# Design review: a nanobody against a DUF1801 protein

The target is a DUF1801 domain-containing protein from Xanthomonadaceae.

Target sequence: MKTPRQSAATTNSTAAETQPNLFAALRSLMIPYRSRLDVVHDEDDHFYANCRHLDAKGKAQFFGAVKVSGRKHVVHFMPVYDFPELLSDISPALKKRMQGKSCFNFDALDPALLQELQHLVEQGVARYENAGKL

Starting nanobody, numbered sequentially along the chain: EVQLQASGGGLVQAGGSLRLSCAASGSTFTIFGAAWYRQSPGKERELVAKSHSGSLTYADSVKGRFTISNDAAKNTVDLQMNSLKPEDTAVYYCNADVWVDDPDYVGDEDVWGQGTQVTVSS

Backbone model:
Amino acid sequence: MKTPRQSAATTNSTAAETQPNLFAALRSLMIPYRSRLDVVHDEDDHFYANCRHLDAKGKAQFFGAVKVSGRKHVVHFMPVYDFPELLSDISPALKKRMQGKSCFNFDALDPALLQELQHLVEQGVARYENAGKL
Amino acid sequence: EVQLQASGGGLVQAGGSLRLSCAASGSTFTIFGAAWYRQSPGKERELVAKSHSGSLTYADSVKGRFTISNDAAKNTVDLQMNSLKPEDTAVYYCNADVWVDDPDYVGDEDVWGQGTQVTVSS
């Protein structure tokens, strides 16, 4: 090379007008609850948080994560694993993005799905609060 | 890729005990939930025991006799079966919910083991 000069502060063809950063959008679903979480990773491609309350055995309780894996962004949201009834009313489009019982895969920004997932996160947080995990 | 391998089946007299073990191997993973199912010939597969989010569920027919447990050090999910009856005769299957975290793949997986035969003679 040629001297590649891409720095973390430099943005290029992904200007905010055309497409916002997908990772940041998914991370923003969990950030409102940060003060009640124990954030373990908060990097450009990885957000990982536990609940602040330990379980009955004194172990950390996973809350959720956002992780970049190639072009795929994986949202892992543990409340829907613990309370699967939260998933009974989600749209077919959001259900198609699920992998396993608690992960949602995205490869592009979809404002409607993001809004739906935001609502699901609010419901999951409320259920975790009622269960004493937050 | 995560694989489950069930073992510990065999022939036992009524009133006896067996311990089934389900070993997980492969990718970097975490087990979040686990279950044992069984299937007799000509019947549908039925849940025997389940560990989900710290809650344990047992089929009515095995309550008080069977115990599901996890061994994190060995990456196994075990089923202790006591006071076995001829009607417990079946192929037993383990199942797990795992989170895989490999360099080229991250996600939840629903993984099944091959069955292990349990035969209880009267």

All structures and binding effects here are computed predictions, with nothing measured experimentally.

## The CDR3 loop

If W99F is tested, it is expected to come out ahead of the starting design. Binder Trp99 rests against target His76, while phenylalanine reaches both His76 and Cys103. The smaller ring probably fits these strands better, although binder Tyr105 stops packing against target Gln99. This variant becomes the template for further substitutions.

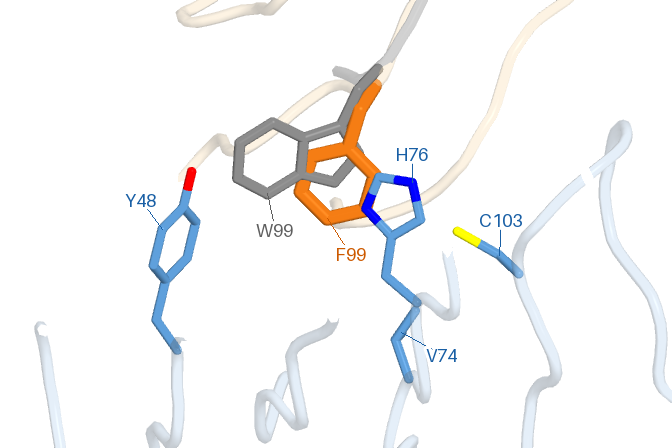
W99F, with the old side chain gray, the new one orange, and target Tyr48, Val74, His76 and Cys103 blue. The close-ups each come from a single predicted structure, whose polar contacts are dashed; only those that persist from model to model count as bonds in the text.

D97E greatly weakens predicted affinity. Binder Asp97 hydrogen-bonds to target Tyr81 and forms a salt bridge with Lys101, lying against both. Glutamate yields no reliable bound structure. Since the charge is unchanged, the likely problem is one methylene too many for a closely fitted site.

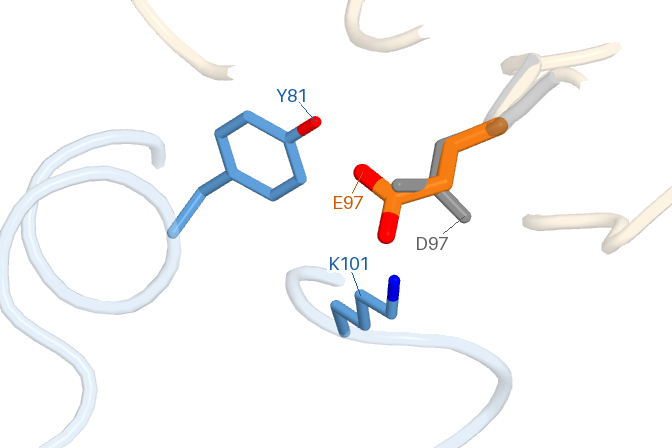
D97E laid onto the template's pose, with target Tyr81 and Lys101.

With D104H, modelled binding is on par with the template. Either side chain only grazes target Ser69, which may be why losing the charge matters little. The template keeps Asp104.

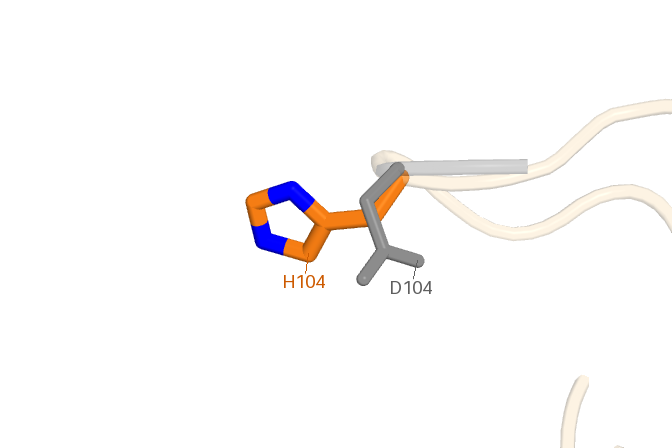
D104H, with no target residue near enough to draw.

G107P is predicted to be strongly affinity-reducing. Binder Gly107 makes only glancing contact with target Gln99 and Cys103, yet the proline variant cannot be placed with confidence. Proline restricts the backbone and lacks an amide hydrogen, so it may prevent the loop shape that positions its neighbours.

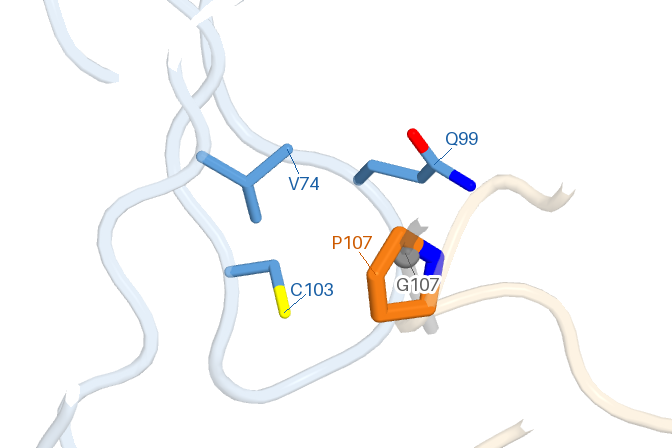
G107P laid onto the template's pose, with target Val74, Gln99 and Cys103.

The V106D variant's computed interaction loses strength against the template. Binder Val106 nestles against target Lys67, Ser69 and Val74. Aspartate instead forms a salt bridge with target Lys72 and hydrogen bonds with Ser69 and, through its backbone, Asn105. These apparently cannot repay the lost nonpolar packing, and binder Tyr105 also loses its bond to target Gln99.

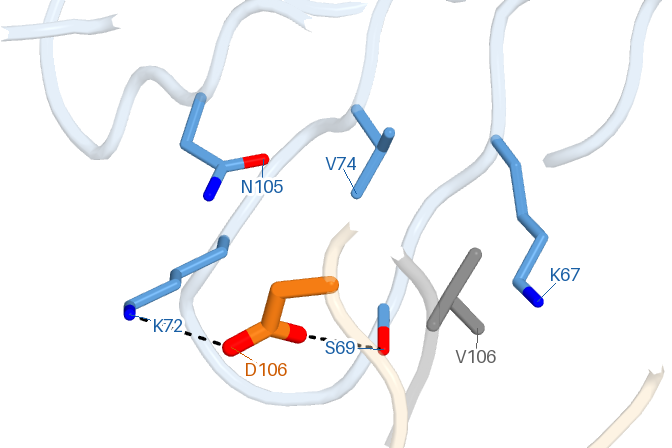
V106D with target Lys67, Ser69, Lys72, Val74 and Asn105.

If tested, Y105S is expected to finish level with the template. Binder Tyr105 hydrogen-bonds to target Gln99, whereas serine makes no lasting contact. A backbone bond from binder Phe32 to target Tyr81 also disappears, so neither bond seems essential. Tyr105 stays in the template.

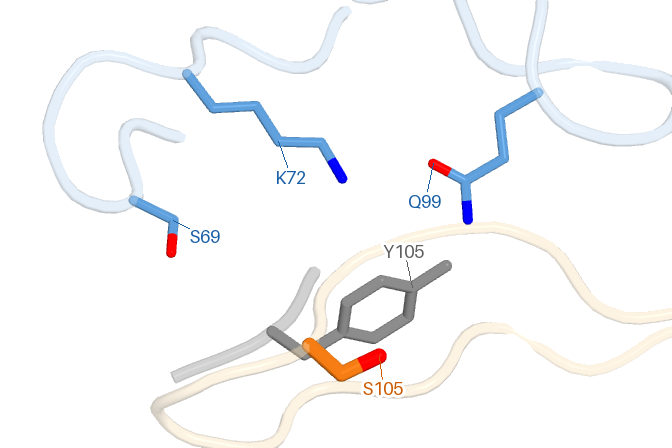
Y105S with target Ser69, Lys72 and Gln99.

D108T sharply lowers predicted affinity. Binder Asp108 hydrogen-bonds to a target loop, engaging the backbone of Lys101 and Ser102 and the Ser102 side chain. With threonine, no dependable binding mode emerges. A neutral, branched residue probably cannot replace a carboxylate that accepts several hydrogen bonds at once.

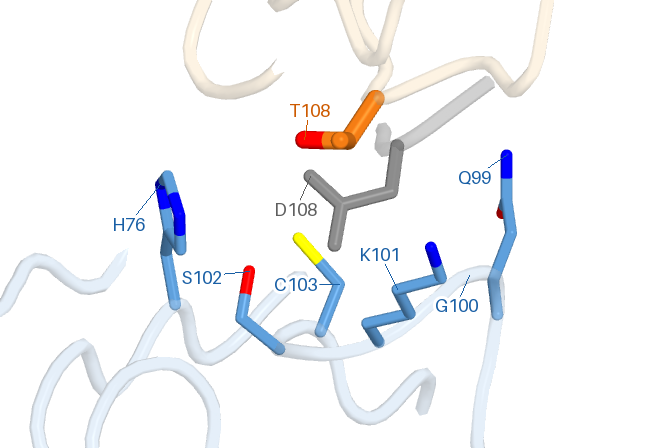
D108T laid onto the template's pose, with target His76 and Gln99 through Cys103.

## CDR2 and the middle of CDR3

H52I is predicted to bind more loosely than the template. In CDR2, His52 leans on the target's helical Tyr81 and hydrogen-bonds to its backbone. Isoleucine preserves the packing but cannot make that bond, a plausible cause of the decline.

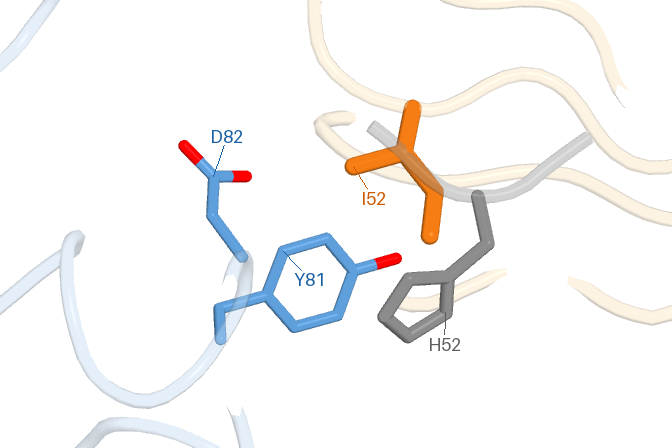
H52I with target Tyr81 and Asp82.

H52F is computed to be affinity-reducing. Phenylalanine spreads across target Met78, Tyr81 and Asp82, but also forfeits the histidine's hydrogen bond. Next door, binder Ser53 trades its bond to target Asp82 for one to Gln61. Broader packing seems not to make up for the polar contacts given up.

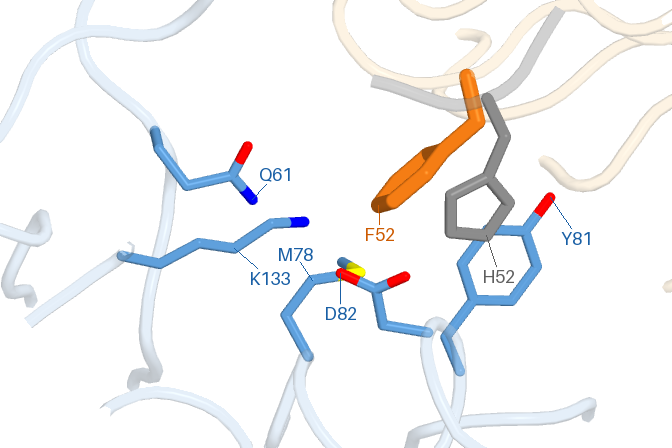
H52F with the old binder laid onto the new pose, near target Gln61, Met78, Tyr81 and Asp82.

The P103D variant's modelled interaction is weaker than the template's. Pro103 in CDR3 has no persistent target partner, and aspartate merely brushes target Ser69. Direct contacts do not explain the result; proline may help hold the loop's shape.

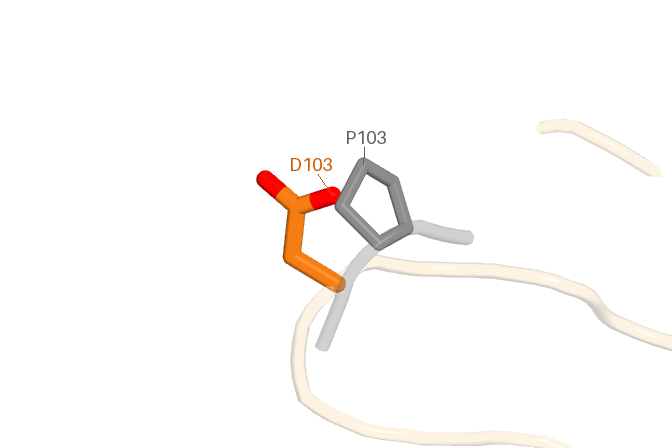
P103D, with no target residue within drawing distance.

If S53K is tested, it is expected to fall far behind the template. Ser53 in CDR2 sits against target Asp82 and hydrogen-bonds to it. Lysine offers a complementary charge, yet gives no trustworthy complex, perhaps because it is too long for a partner so close.

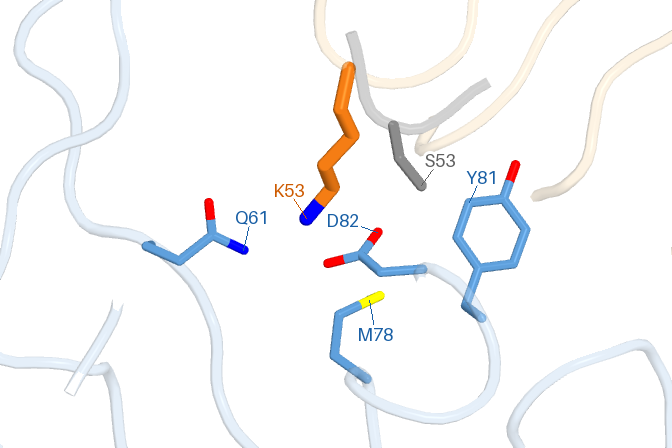
S53K with target Gln61, Met78, Tyr81 and Asp82.

## The acidic residues of CDR3

D108E greatly improves predicted affinity. Glutamate retains the aspartate's contacts with the target loop and adds a hydrogen bond to the backbone of target Cys103. Binder Phe99 also gains packing against target Val74, while binder Phe32 loses its backbone bond to target Tyr81. The extra methylene probably lets the carboxylate settle among more backbone amides. This variant becomes the template.

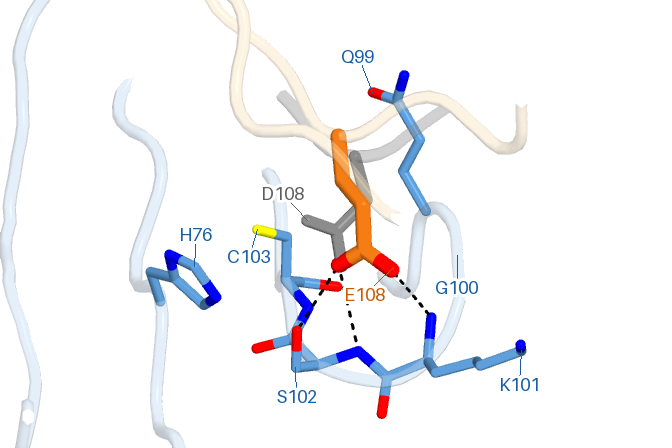
D108E with target His76 and Gln99 through Cys103.

With D101N, predicted binding roughly matches the new template. Binder Asp101 forms a salt bridge with target Lys67, which asparagine hardly reaches. The bridge seems to contribute little, as often happens when water competes for both charges. The template keeps Asp101.

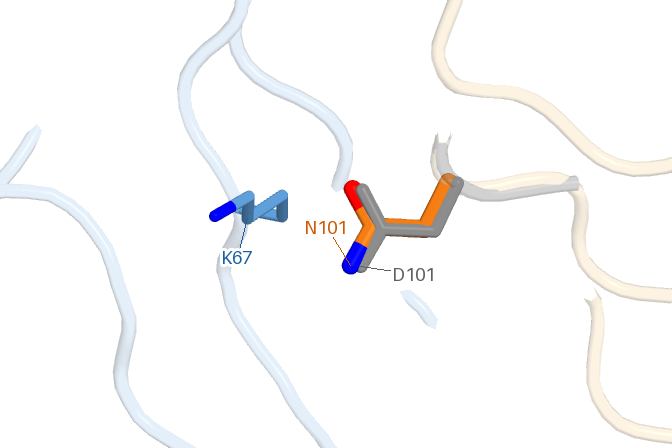
D101N with target Lys67.

## CDR1 and the aromatic contacts

F32Y is modelled as affinity-neutral. Either ring at this CDR1 position lies against target His76, Met78 and Tyr81. The variant regains a backbone hydrogen bond to target Tyr81, while binder Phe99 loses contact with target Val74. The hydroxyl appears tolerated without net benefit and is not carried forward.

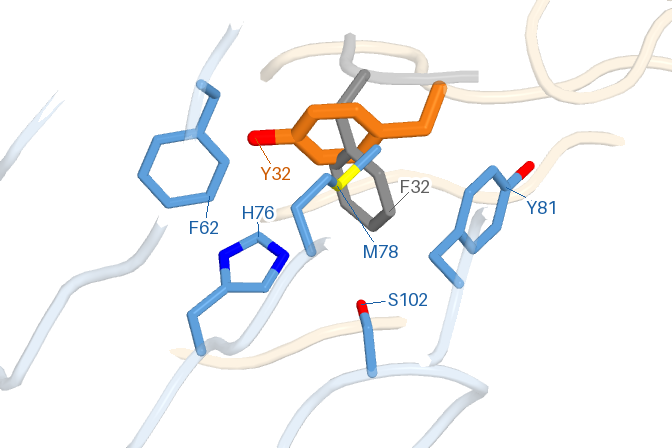
F32Y with target Phe62, His76, Met78, Tyr81 and Ser102.

The F99S variant's predicted interaction is far weaker than the template's. Phe99 in CDR3 covers target Val74, His76 and Cys103, whereas serine only skims His76. The nanobody shifts, breaking the bonds from binder Val106 to target Lys72 and from binder Glu108 to target Cys103. The ring thus seems both to fill space and to seat the rest of the loop.

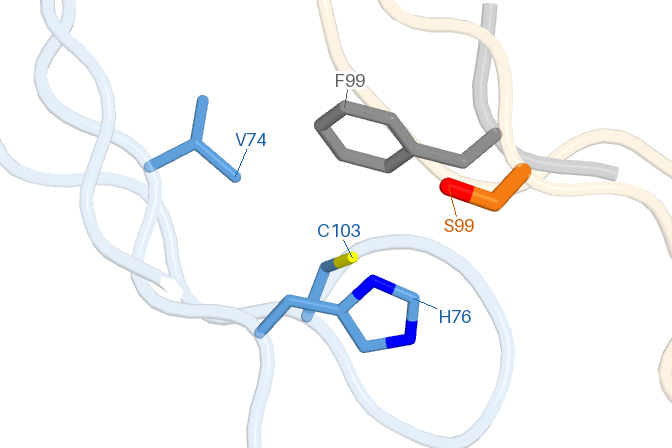
F99S with target Val74, His76 and Cys103.

If tested, G33V is expected to trail the template by a wide margin. Gly33 in CDR1 lies just within reach of target Tyr81, and valine leaves the binding mode unresolved. A branched side chain may crowd that tyrosine or strain the binder's backbone.

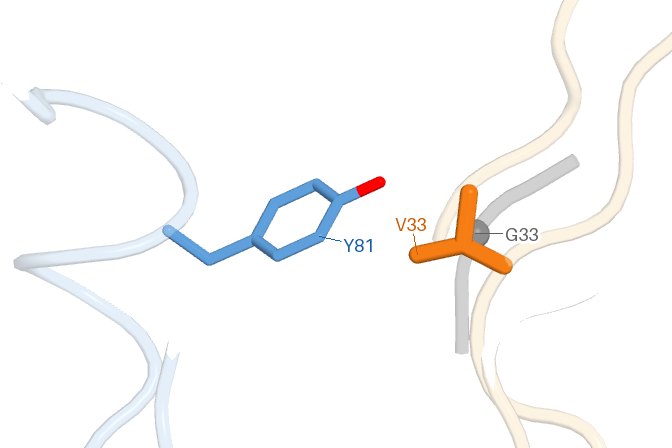
G33V with target Tyr81.

## CDR2 against the target helix

S53N improves predicted affinity. Asparagine keeps the serine's hydrogen bond to target Asp82 and adds packing against Met78, Tyr81 and Asp82, though a backbone bond to target Lys133 is lost. A mid-sized amide plausibly fills the space without lysine's length or charge. This variant becomes the template.

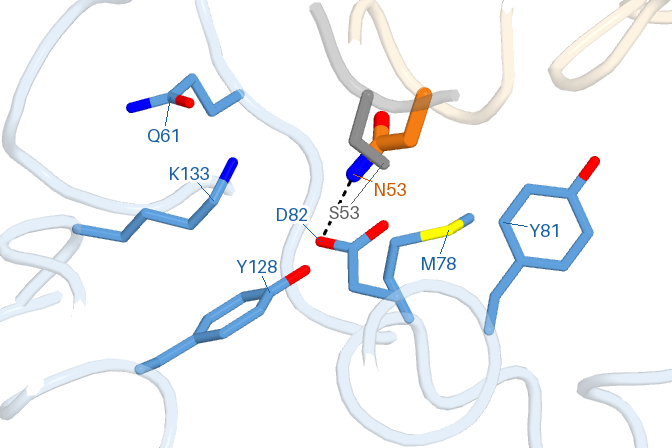
S53N with target Met78, Tyr81, Asp82 and Lys133.

H52F, now alongside binder Asn53, is predicted to bind about as tightly as the template. Phenylalanine again spans target Met78, Tyr81 and Asp82, while Asn53 leaves target Tyr81 and Asp82 for Gln61 and the Phe62 backbone. In this template His52 only packs against target Tyr81, with no hydrogen bond to lose, which may explain why the earlier penalty vanishes. His52 is retained.

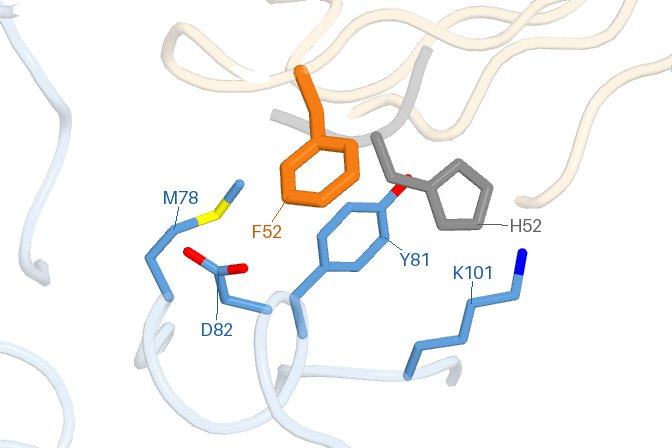
H52F with target Met78, Tyr81, Asp82 and Lys101.

## The whole interface

The best design is W99F+D108E+S53N, with a confidently modelled interface and far stronger predicted binding than the start.

Final sequence: EVQLQASGGGLVQAGGSLRLSCAASGSTFTIFGAAWYRQSPGKERELVAKSHNGSLTYADSVKGRFTISNDAAKNTVDLQMNSLKPEDTAVYYCNADVFVDDPDYVGEEDVWGQGTQVTVSS

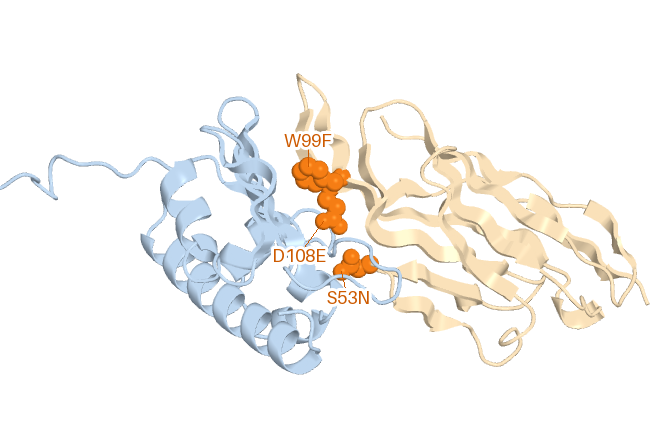
The final complex, with the target pale blue, the binder pale orange, and substituted side chains as orange spheres.

In CDR3, the predictions favor carboxylates matched in length to their sites: Glu108 for the target backbone from Lys101 to Cys103, and the shorter Asp97 for target Tyr81 and Lys101. The target strands around Val74 and His76 prefer nonpolar partners, supplied by binder Phe99 and Val106.

At the target helix bearing Met78, Tyr81 and Asp82, the predictions favor asparagine at binder position 53 and accept phenylalanine or tyrosine at 32. Histidine is the safer choice at 52, where phenylalanine draws level only alongside Asn53.

The models argue against replacing binder Gly33 with valine, Gly107 with proline, or Pro103 or Val106 with aspartate. They also disfavor lysine at 53, glutamate at 97, serine at 99 and threonine at 108. Binder positions 101, 104 and 105 each tolerate the one substitution tried, so they appear to offer the most freedom.